# Fitting a minibinder to a Streptomyces carboxylesterase

A protein surface that mixes oily side chains with charges and exposed backbone poses a chemical problem: a partner must cover the nonpolar parts while replacing the hydrogen bonds that polar groups made with water. Here, a 77-residue minibinder faced such a surface on a Streptomyces carboxylesterase family protein.

Target sequence: MPDLLIGYTSAEGRAFALSAPTPVPEEAVVAMSRRVFIEPAHEIGQQVLDGCGAAFLYEFGWAPMEGGLGAVHGVEMPFLLGTREAWTDSPMLGSTDWATVEAKGRTLRQSWAHFARYGSPSTAEAEWPQWNGDETSVHQINW

Starting binder: MSLLKDLKKRMKKAKKKVEEDEDDVEIEAEFSDIGKIRLVLNDDGEIKRAEFSDDDDDIDPEKASSALKVTRKPKKR

The predicted pose of the binder on its target:
């Protein structure tokens, strides 16, 4: 069983709710995020653990200080993919300047590179333990 | 336009390709059923290559998660 790095954002369902024709209660956003994104990710992680592999789960909770859409589905992509010009006026980033995206993105990408190279996303600057099957062991990224 | 369509458009635009080193790592990640991203990174998290390939399937909100597969350390050059 291969090792797994898998994650989701804190408000996965929010982009869906913003597209709805009528206001969606926050409780429904939370329920949609769990059913569509979070629970399936945990199920995949559990399959890896059942097969004696290592799983590393994260919740990406970063959201801009002002503006933006919260930690919506896909909010981590400017940090992972970079390329400033692609994200000009992105509604997900609010008032966040690119220097912040670049600096925080480098940290995230270091963890991904470390996982690919060594089988663990832990770095000297950021400890990232294996997921143990409990929700409390999901790594929190909210810098 | 929908937020998902805007996101996919920006991910397709977020291309990068610069000279890679022998000890860079290549990572392929599945972004739900939306598509795949490929990154080539050095140890410092510097992007040497980034690309997104759209799976071009219908969007199914009941079927989503980000997943990574560990790729081999040596480059495929």
């Amino acid at each position: 069983m291969p090792d797994l790095l898998i994650g989701y954002t804190s408000a996965e369902g929010r982009a869906f709710a913003l597209s709805a024709p009528t206001p969606v209660p926050e409780e429904a956003v939370v329920a949609m995020s769990r059913r569509v994104f979070i629970e399936p990710a945990h199920e995949i992680g559990q399959q890896v653990l059942d097969g004696c592999g290592a799983a590393f789960l994260y919740e990406f909770g970063w959201a801009p200080m002002e503006g933006g859409l919260g930690a919506v589905h896909g909010v981590e992509m400017p940090f992972l993919l970079g390329t400033r010009e692609a994200w000009t006026d992105s509604p997900m980033l609010g008032s966040t300047d690119w220097a912040t995206v670049e600096a925080k993105g480098r940290t995230l990408r270091q963890s991904w590179a470390h996982f690919a190279r060594y089988g663990s996303p832990s770095t000297a600057e950021a400890e990232w333990p294996q997921w143990n099957g409990d929700e409390t062991s999901v790594h929190q990224i909210n810098w | 336009m929908s937020l998902l369509k805007d996101l996919k458009k920006r991910m397709k635009k977020a291309k990068k390709k610069v000279e890679e080193d022998e000890d860079d790592v290549e990572i392929e990640a599945e972004f739900s059923d939306i598509g795949k991203i490929r990154l080539v990174l050095n140890d410092d998290g510097e992007i040497k290559r980034a690309e997104f390939s759209d799976d071009d399937d219908d969007i199914d909100p009941e079927k989503a998660s980000s997943a990574l597969k560990v790729t081999r350390k040596p480059k495929k050059r």

Every structure and binding outcome described here was computed, not measured. Each trial mutated the baseline, the best binder so far, and was compared with it.

## Trial 1: p.Ala64Leu

Binder Ala64, in a loop, grazed target Val36 and Pro40. With leucine, the bond with the target was predicted to be about as strong as the baseline's. Leu64 only brushed target Val36 and Phe37, so its extra bulk probably buried little.

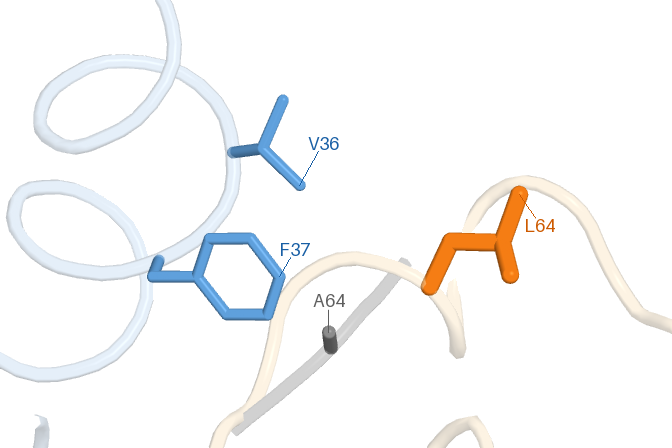
Binder p.Ala64Leu near target Val36 and Phe37, with the old side chain gray, the new one orange and target residues blue. The close-ups each come from a single predicted structure, whose polar contacts are dashed; the description keeps to bonds found in a majority of the models.

## Trial 2: p.Ala64Ile

The same lightly engaged alanine became isoleucine. This variant was expected to keep the baseline's affinity. Ile64 nestled against target Val36 and Phe37, but binder Ile37 exchanged target Trp112 for Met77. Closer packing at this loop position brought no evident benefit.

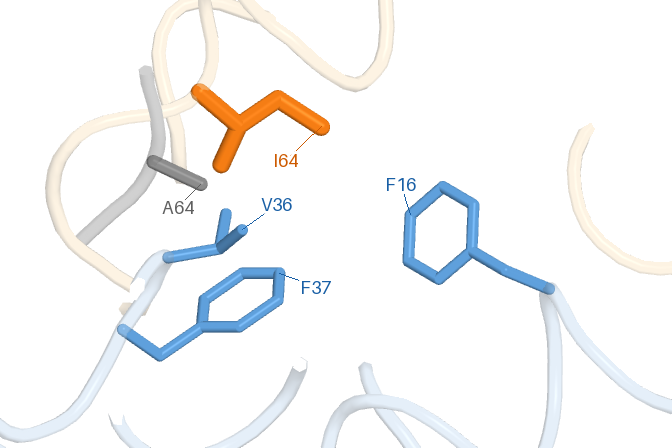
Binder p.Ala64Ile with target Phe16, Val36 and Phe37.

## Trial 3: p.Ile47Glu

Binder Ile47, in a loop, lay against target Leu81 and Arg109. The glutamate mutant was predicted to bind much as the baseline did. Glu47 left Leu81 but formed a salt bridge with Arg109 and a hydrogen bond to the target's Gly82 backbone. The polar gains may have just offset the cost of stripping water from a charge and losing nonpolar contact.

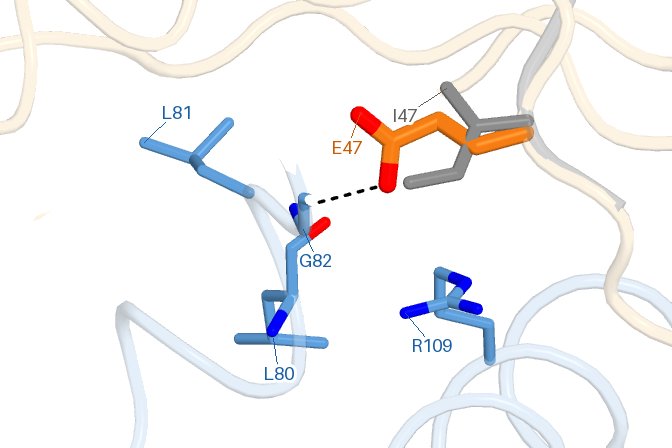
Binder p.Ile47Glu with target Leu80, Leu81, Gly82 and Arg109.

## Trial 4: p.Leu7Tyr + p.Lys13Arg + p.Ile47Gly

In the binder's first helix, Leu7 contacted target Met77, Trp87 and Met92, and Lys13 touched target Ala86; binder Ile47 met target Leu81 and Arg109. The variant showed reduced predicted binding.

Tyr7 hydrogen-bonded to the target's His73 backbone but left Met77, Arg13 added a hydrogen bond to the Ala86 backbone, and Gly47 scarcely reached Arg109. Lost nonpolar packing plausibly outweighed the new bonds, although no single mutation could be blamed.

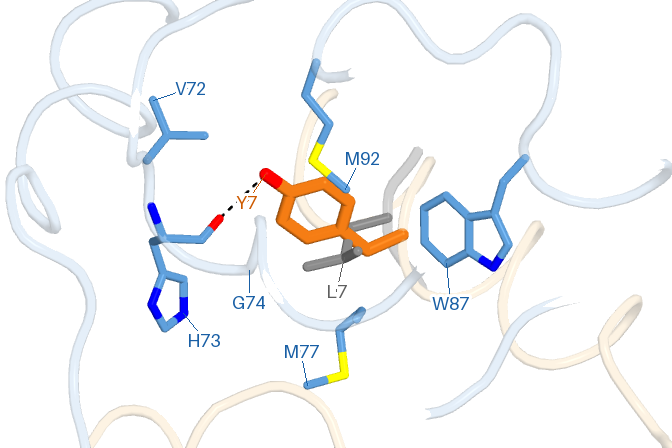
Binder p.Leu7Tyr with target Val72, His73, Gly74, Met77, Trp87 and Met92.

## Trial 5: p.Asp23Asn

Binder Asp23, in a loop, made a backbone hydrogen bond to target Arg117. With asparagine, the modelled association was about as strong as before. The hydrogen bond persisted, presumably because it did not depend on the side chain's charge.

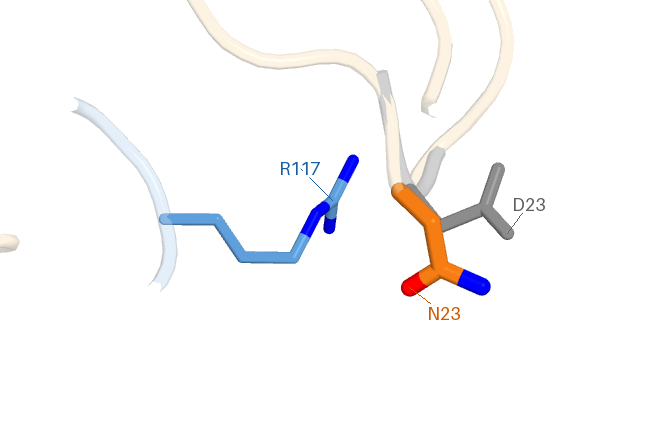
Binder p.Asp23Asn with target Arg117.

## Trial 6: p.Lys16Leu + p.Glu62Lys + p.Leu68Val

Among these binder loop residues, Lys16 skimmed target Thr83, Glu62 had no lasting contact, and Leu68 rested on target Trp112. The variant was expected to retain the baseline's affinity. Val68 still reached Trp112, while Leu16 and Lys62 had no stable partners, which may explain the indifference. The starting design remained the baseline.

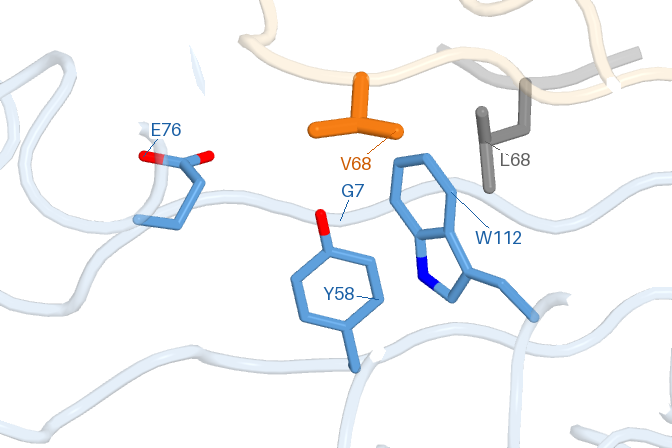
Binder p.Leu68Val with target Gly7, Tyr58, Glu76 and Trp112, the old binder overlaid on the new pose.

## Trial 7: p.Ala64Val + p.Ser65Lys + p.Leu68Ser

In one binder loop, Ala64 grazed target Val36 and Pro40, Ser65 brushed target Phe37, Ala41 and Ile44, and Leu68 leaned on target Trp112. The mutant was predicted to bind more avidly and became the new baseline.

Val64 had no lasting contact, and Lys65 only skimmed target Val36, Phe37 and Pro40. Ser68 left Trp112 and hydrogen-bonded to target Tyr58 and the Gly7 backbone. Elsewhere, binder Phe31 traded target His73 and Gly74 for Glu76 and Leu80. A small polar residue may have let the loop settle against the target's strands, but the three mutations were not separated.

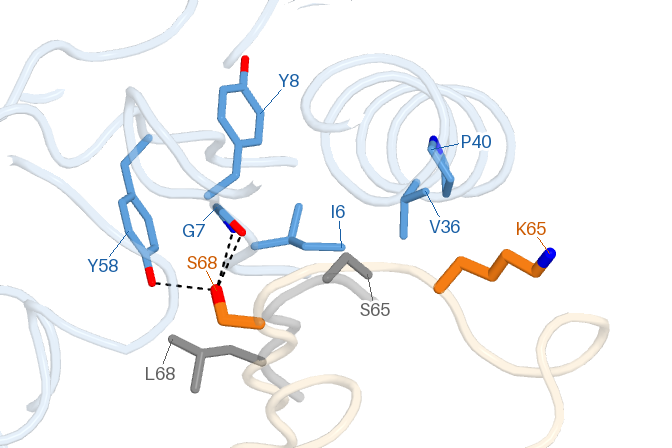
Binder p.Leu68Ser and p.Ser65Lys with target Ile6, Gly7, Tyr8, Val36, Pro40 and Tyr58, the old binder overlaid on the new pose.

## Trial 8: p.Ala14Val

Binder Ala14, in the first helix, sat against target Leu81. The valine variant showed essentially unchanged predicted binding. Val14 kept Leu81 and also reached target Thr83, suggesting room for a slightly larger group but little reward for it.

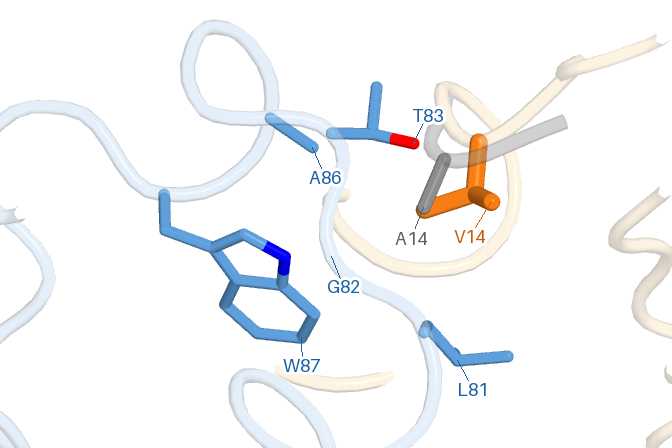
Binder p.Ala14Val with target Leu81, Gly82, Thr83, Ala86 and Trp87.

## Trial 9: p.Ile34Pro

Binder Ile34, in the second strand, touched target His73. With proline, the computed bond with the target stayed about as strong. Pro34 made no stable contact, while binder Leu7 picked up target His73 and Gly74, possibly compensating.

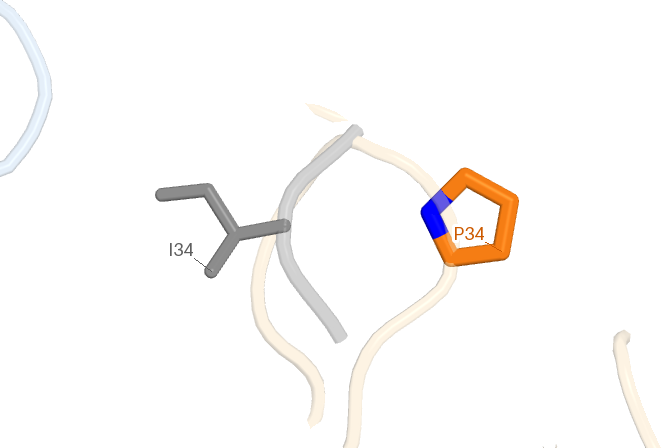
Binder p.Ile34Pro, the old binder overlaid on the new pose, with no target residue close enough to draw.

## Trial 10: p.Ile27Val

Binder Ile27, in the first strand, covered target Trp112 and Ala116. The variant was expected to keep the baseline's affinity. The shorter Val27 lost Ala116 but held Trp112, which binder Ile37 also regained. Covering the tryptophan's broad ring was probably what mattered more.

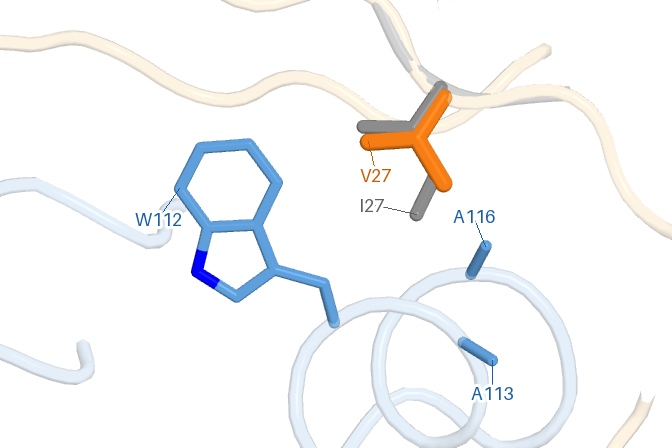
Binder p.Ile27Val with target Trp112, Ala113 and Ala116.

## Trial 11: p.Lys13Arg

Binder Lys13, which touched target Ala86, was now changed alone. The mutant was predicted to bind as the baseline did. Arg13 kept both the positive charge and the contact. This suggested that positions 7 and 47 were likelier sources of the setback in trial 4, although the baseline had since changed.

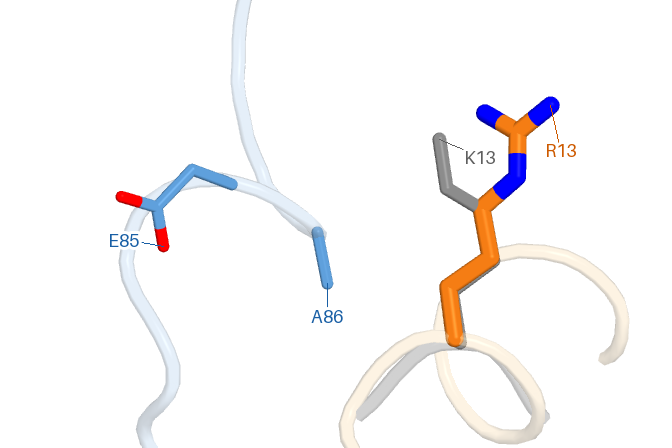
Binder p.Lys13Arg with target Glu85 and Ala86.

## Trial 12: p.Ile34Leu + p.Lys65Ser + p.Thr71Val

Binder Ile34 contacted target His73; in the loop, binder Lys65 skimmed target Val36, Phe37 and Pro40, and binder Thr71 grazed target Asp3, Leu4 and Phe115. The variant showed little change in modelled binding. All three replacements made only glancing contacts. Restoring Ser65 at no apparent cost hinted that Lys65 was not essential to the gain in trial 7.

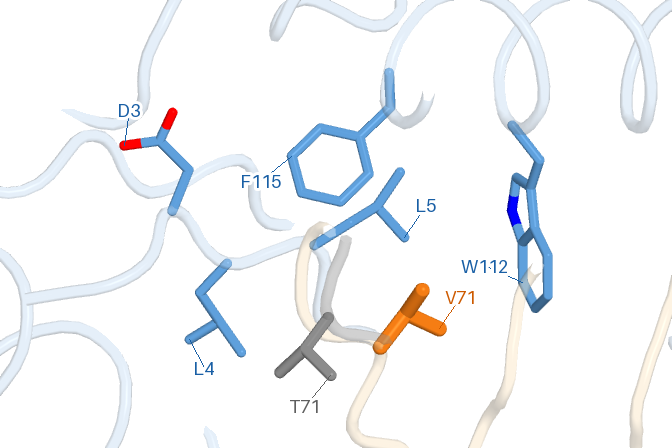
Binder p.Thr71Val with target Asp3, Leu4, Leu5, Trp112 and Phe115.

## Trial 13: p.Ile34Ser + p.Ile47Leu + p.Ser66Gly

Binder Ile34 met target His73, binder Ile47 met target Leu81 and Arg109, and binder Ser66, in the loop, lay against target Ile6 and Ala41. The variant's predicted hold on the target matched the baseline's.

Ser34 lost contact, Leu47 kept only Arg109, and Gly66 brushed target Val36 and Phe37. Binder Leu7 also shifted from target Met77 toward His73 and Gly74. None of the lost contacts appeared indispensable.

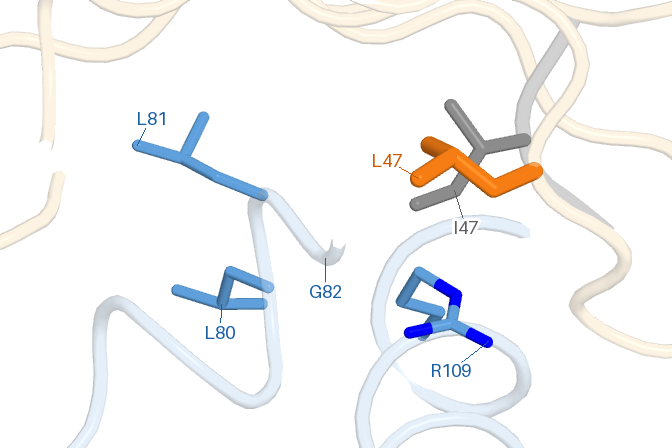
Binder p.Ile47Leu with target Leu80, Leu81, Gly82 and Arg109.

## Trial 14: p.Glu46Leu

Binder Glu46, in a loop, only just reached target Arg106. The variant was expected to retain the baseline's affinity. Leu46 lay against Arg106, perhaps exchanging a loose charge attraction for packing of similar worth.

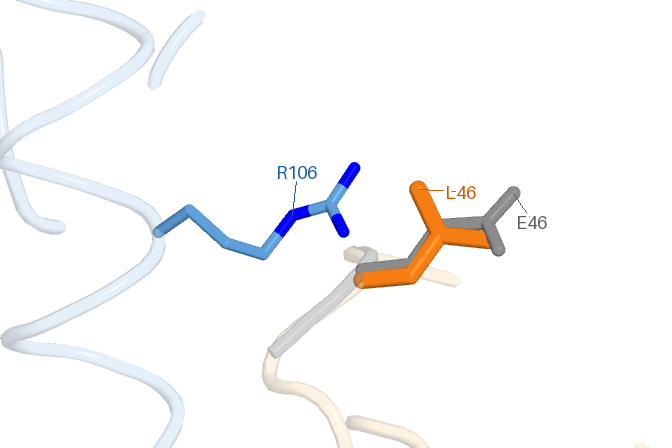
Binder p.Glu46Leu with target Arg106.

## Trial 15: p.Leu7His + p.Ser68His + p.Lys69Ile

Binder Leu7 contacted target Met77, Trp87 and Met92. In the binder's loop, Ser68 hydrogen-bonded to target Gly7 and Tyr58, and Lys69 rested on target Leu4 and Ile6. The mutant was predicted to bind less avidly than the baseline.

His7 bonded to the target's His73 backbone but gave up Met77 and Trp87. His68 replaced the serine's hydrogen bonds with one to target Glu76, and Ile69 made only light contacts. As in trial 4, a polar ring at position 7 may have suited its nonpolar surroundings poorly, though the loop mutations could equally have been responsible.

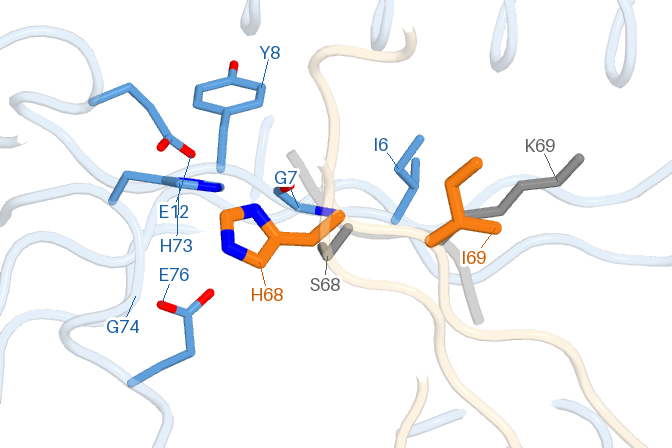
Binder p.Ser68His and p.Lys69Ile with target Ile6, Gly7, Tyr8, Glu12, His73, Gly74 and Glu76.

## Trial 16: p.Val70Lys

Binder Val70, in the loop, paired its backbone with that of target Leu5 and nestled against target Leu5, Trp112 and Phe115. The variant showed improved predicted binding and became the baseline.

Lys70 itself had no lasting target contact. Binder Thr71 now lay against Leu5 and binder Lys69 formed a salt bridge with target Glu76, while binder Ser66 and Ala67 lost packing. A charge that preferred water may have repositioned the loop, but the contacts alone did not explain the gain.

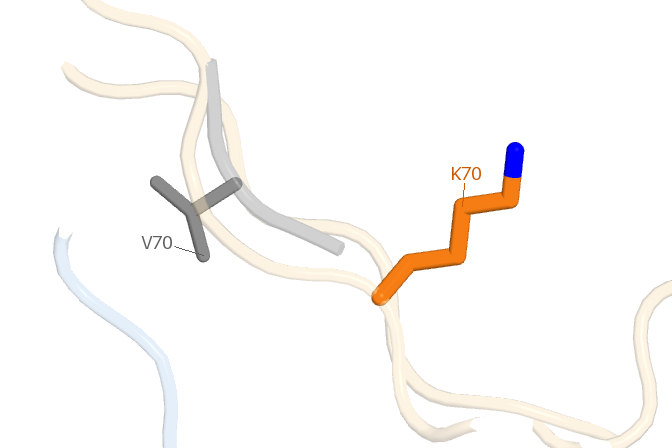
Binder p.Val70Lys, the old binder overlaid on the new pose, with no target residue close enough to draw.

## The resulting binder

The best design carried p.Ala64Val + p.Ser65Lys + p.Leu68Ser + p.Val70Lys. It was predicted to bind better than the starting design, with a confidently modelled interface. None of these four residues was among its principal contacts, suggesting that they acted through the loop's placement.

Final binder: MSLLKDLKKRMKKAKKKVEEDEDDVEIEAEFSDIGKIRLVLNDDGEIKRAEFSDDDDDIDPEKVKSASKKTRKPKKR

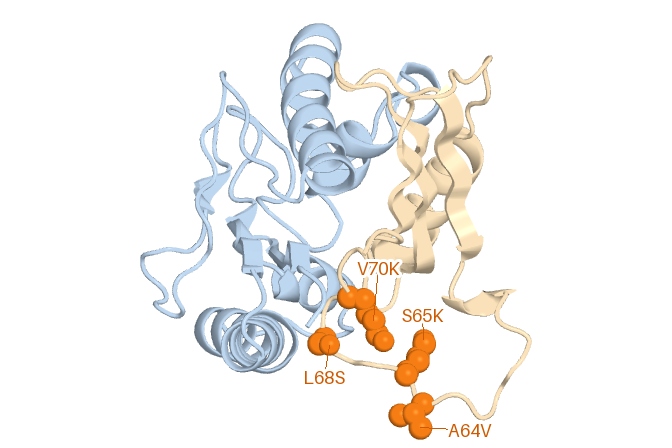
The final complex, with the target pale blue, the binder pale orange and side chains that differ from the start as orange spheres.

## What the target wanted

The predictions favored a nonpolar core. Binder Leu3 covered target Ala15, Leu18 and Leu69, while binder Leu7 and Met11 met the patch around target Met77 and Trp87. Binder Val25, Ile27, Ala29, Phe31, Ile37, Leu39 and Leu41 spread over target Leu80, Leu81, Trp112, Ala113 and Ala116. Most were never mutated, so their importance was inferred from contacts.

Polar partners lined the edges: binder Arg10 bonded to the target backbone at Ala86, Thr88 and Asp89, binder Asp43 paired with target Arg117, and binder Lys69 with target Glu76. The backbone of binder Asp44 and Gly45 engaged target Arg106, Gln110 and Arg109.

Both predicted gains came from loop changes that included a polar residue replacing a hydrophobic one, serine at binder position 68 and lysine at 70. Position 34 was permissive, and extra nonpolar contact at 14, 46 or 64 alone earned nothing. The predictions argued against combinations containing a polar ring at 7, whether with glycine at 47 or with histidine at 68 and isoleucine at 69, even when they created new hydrogen bonds.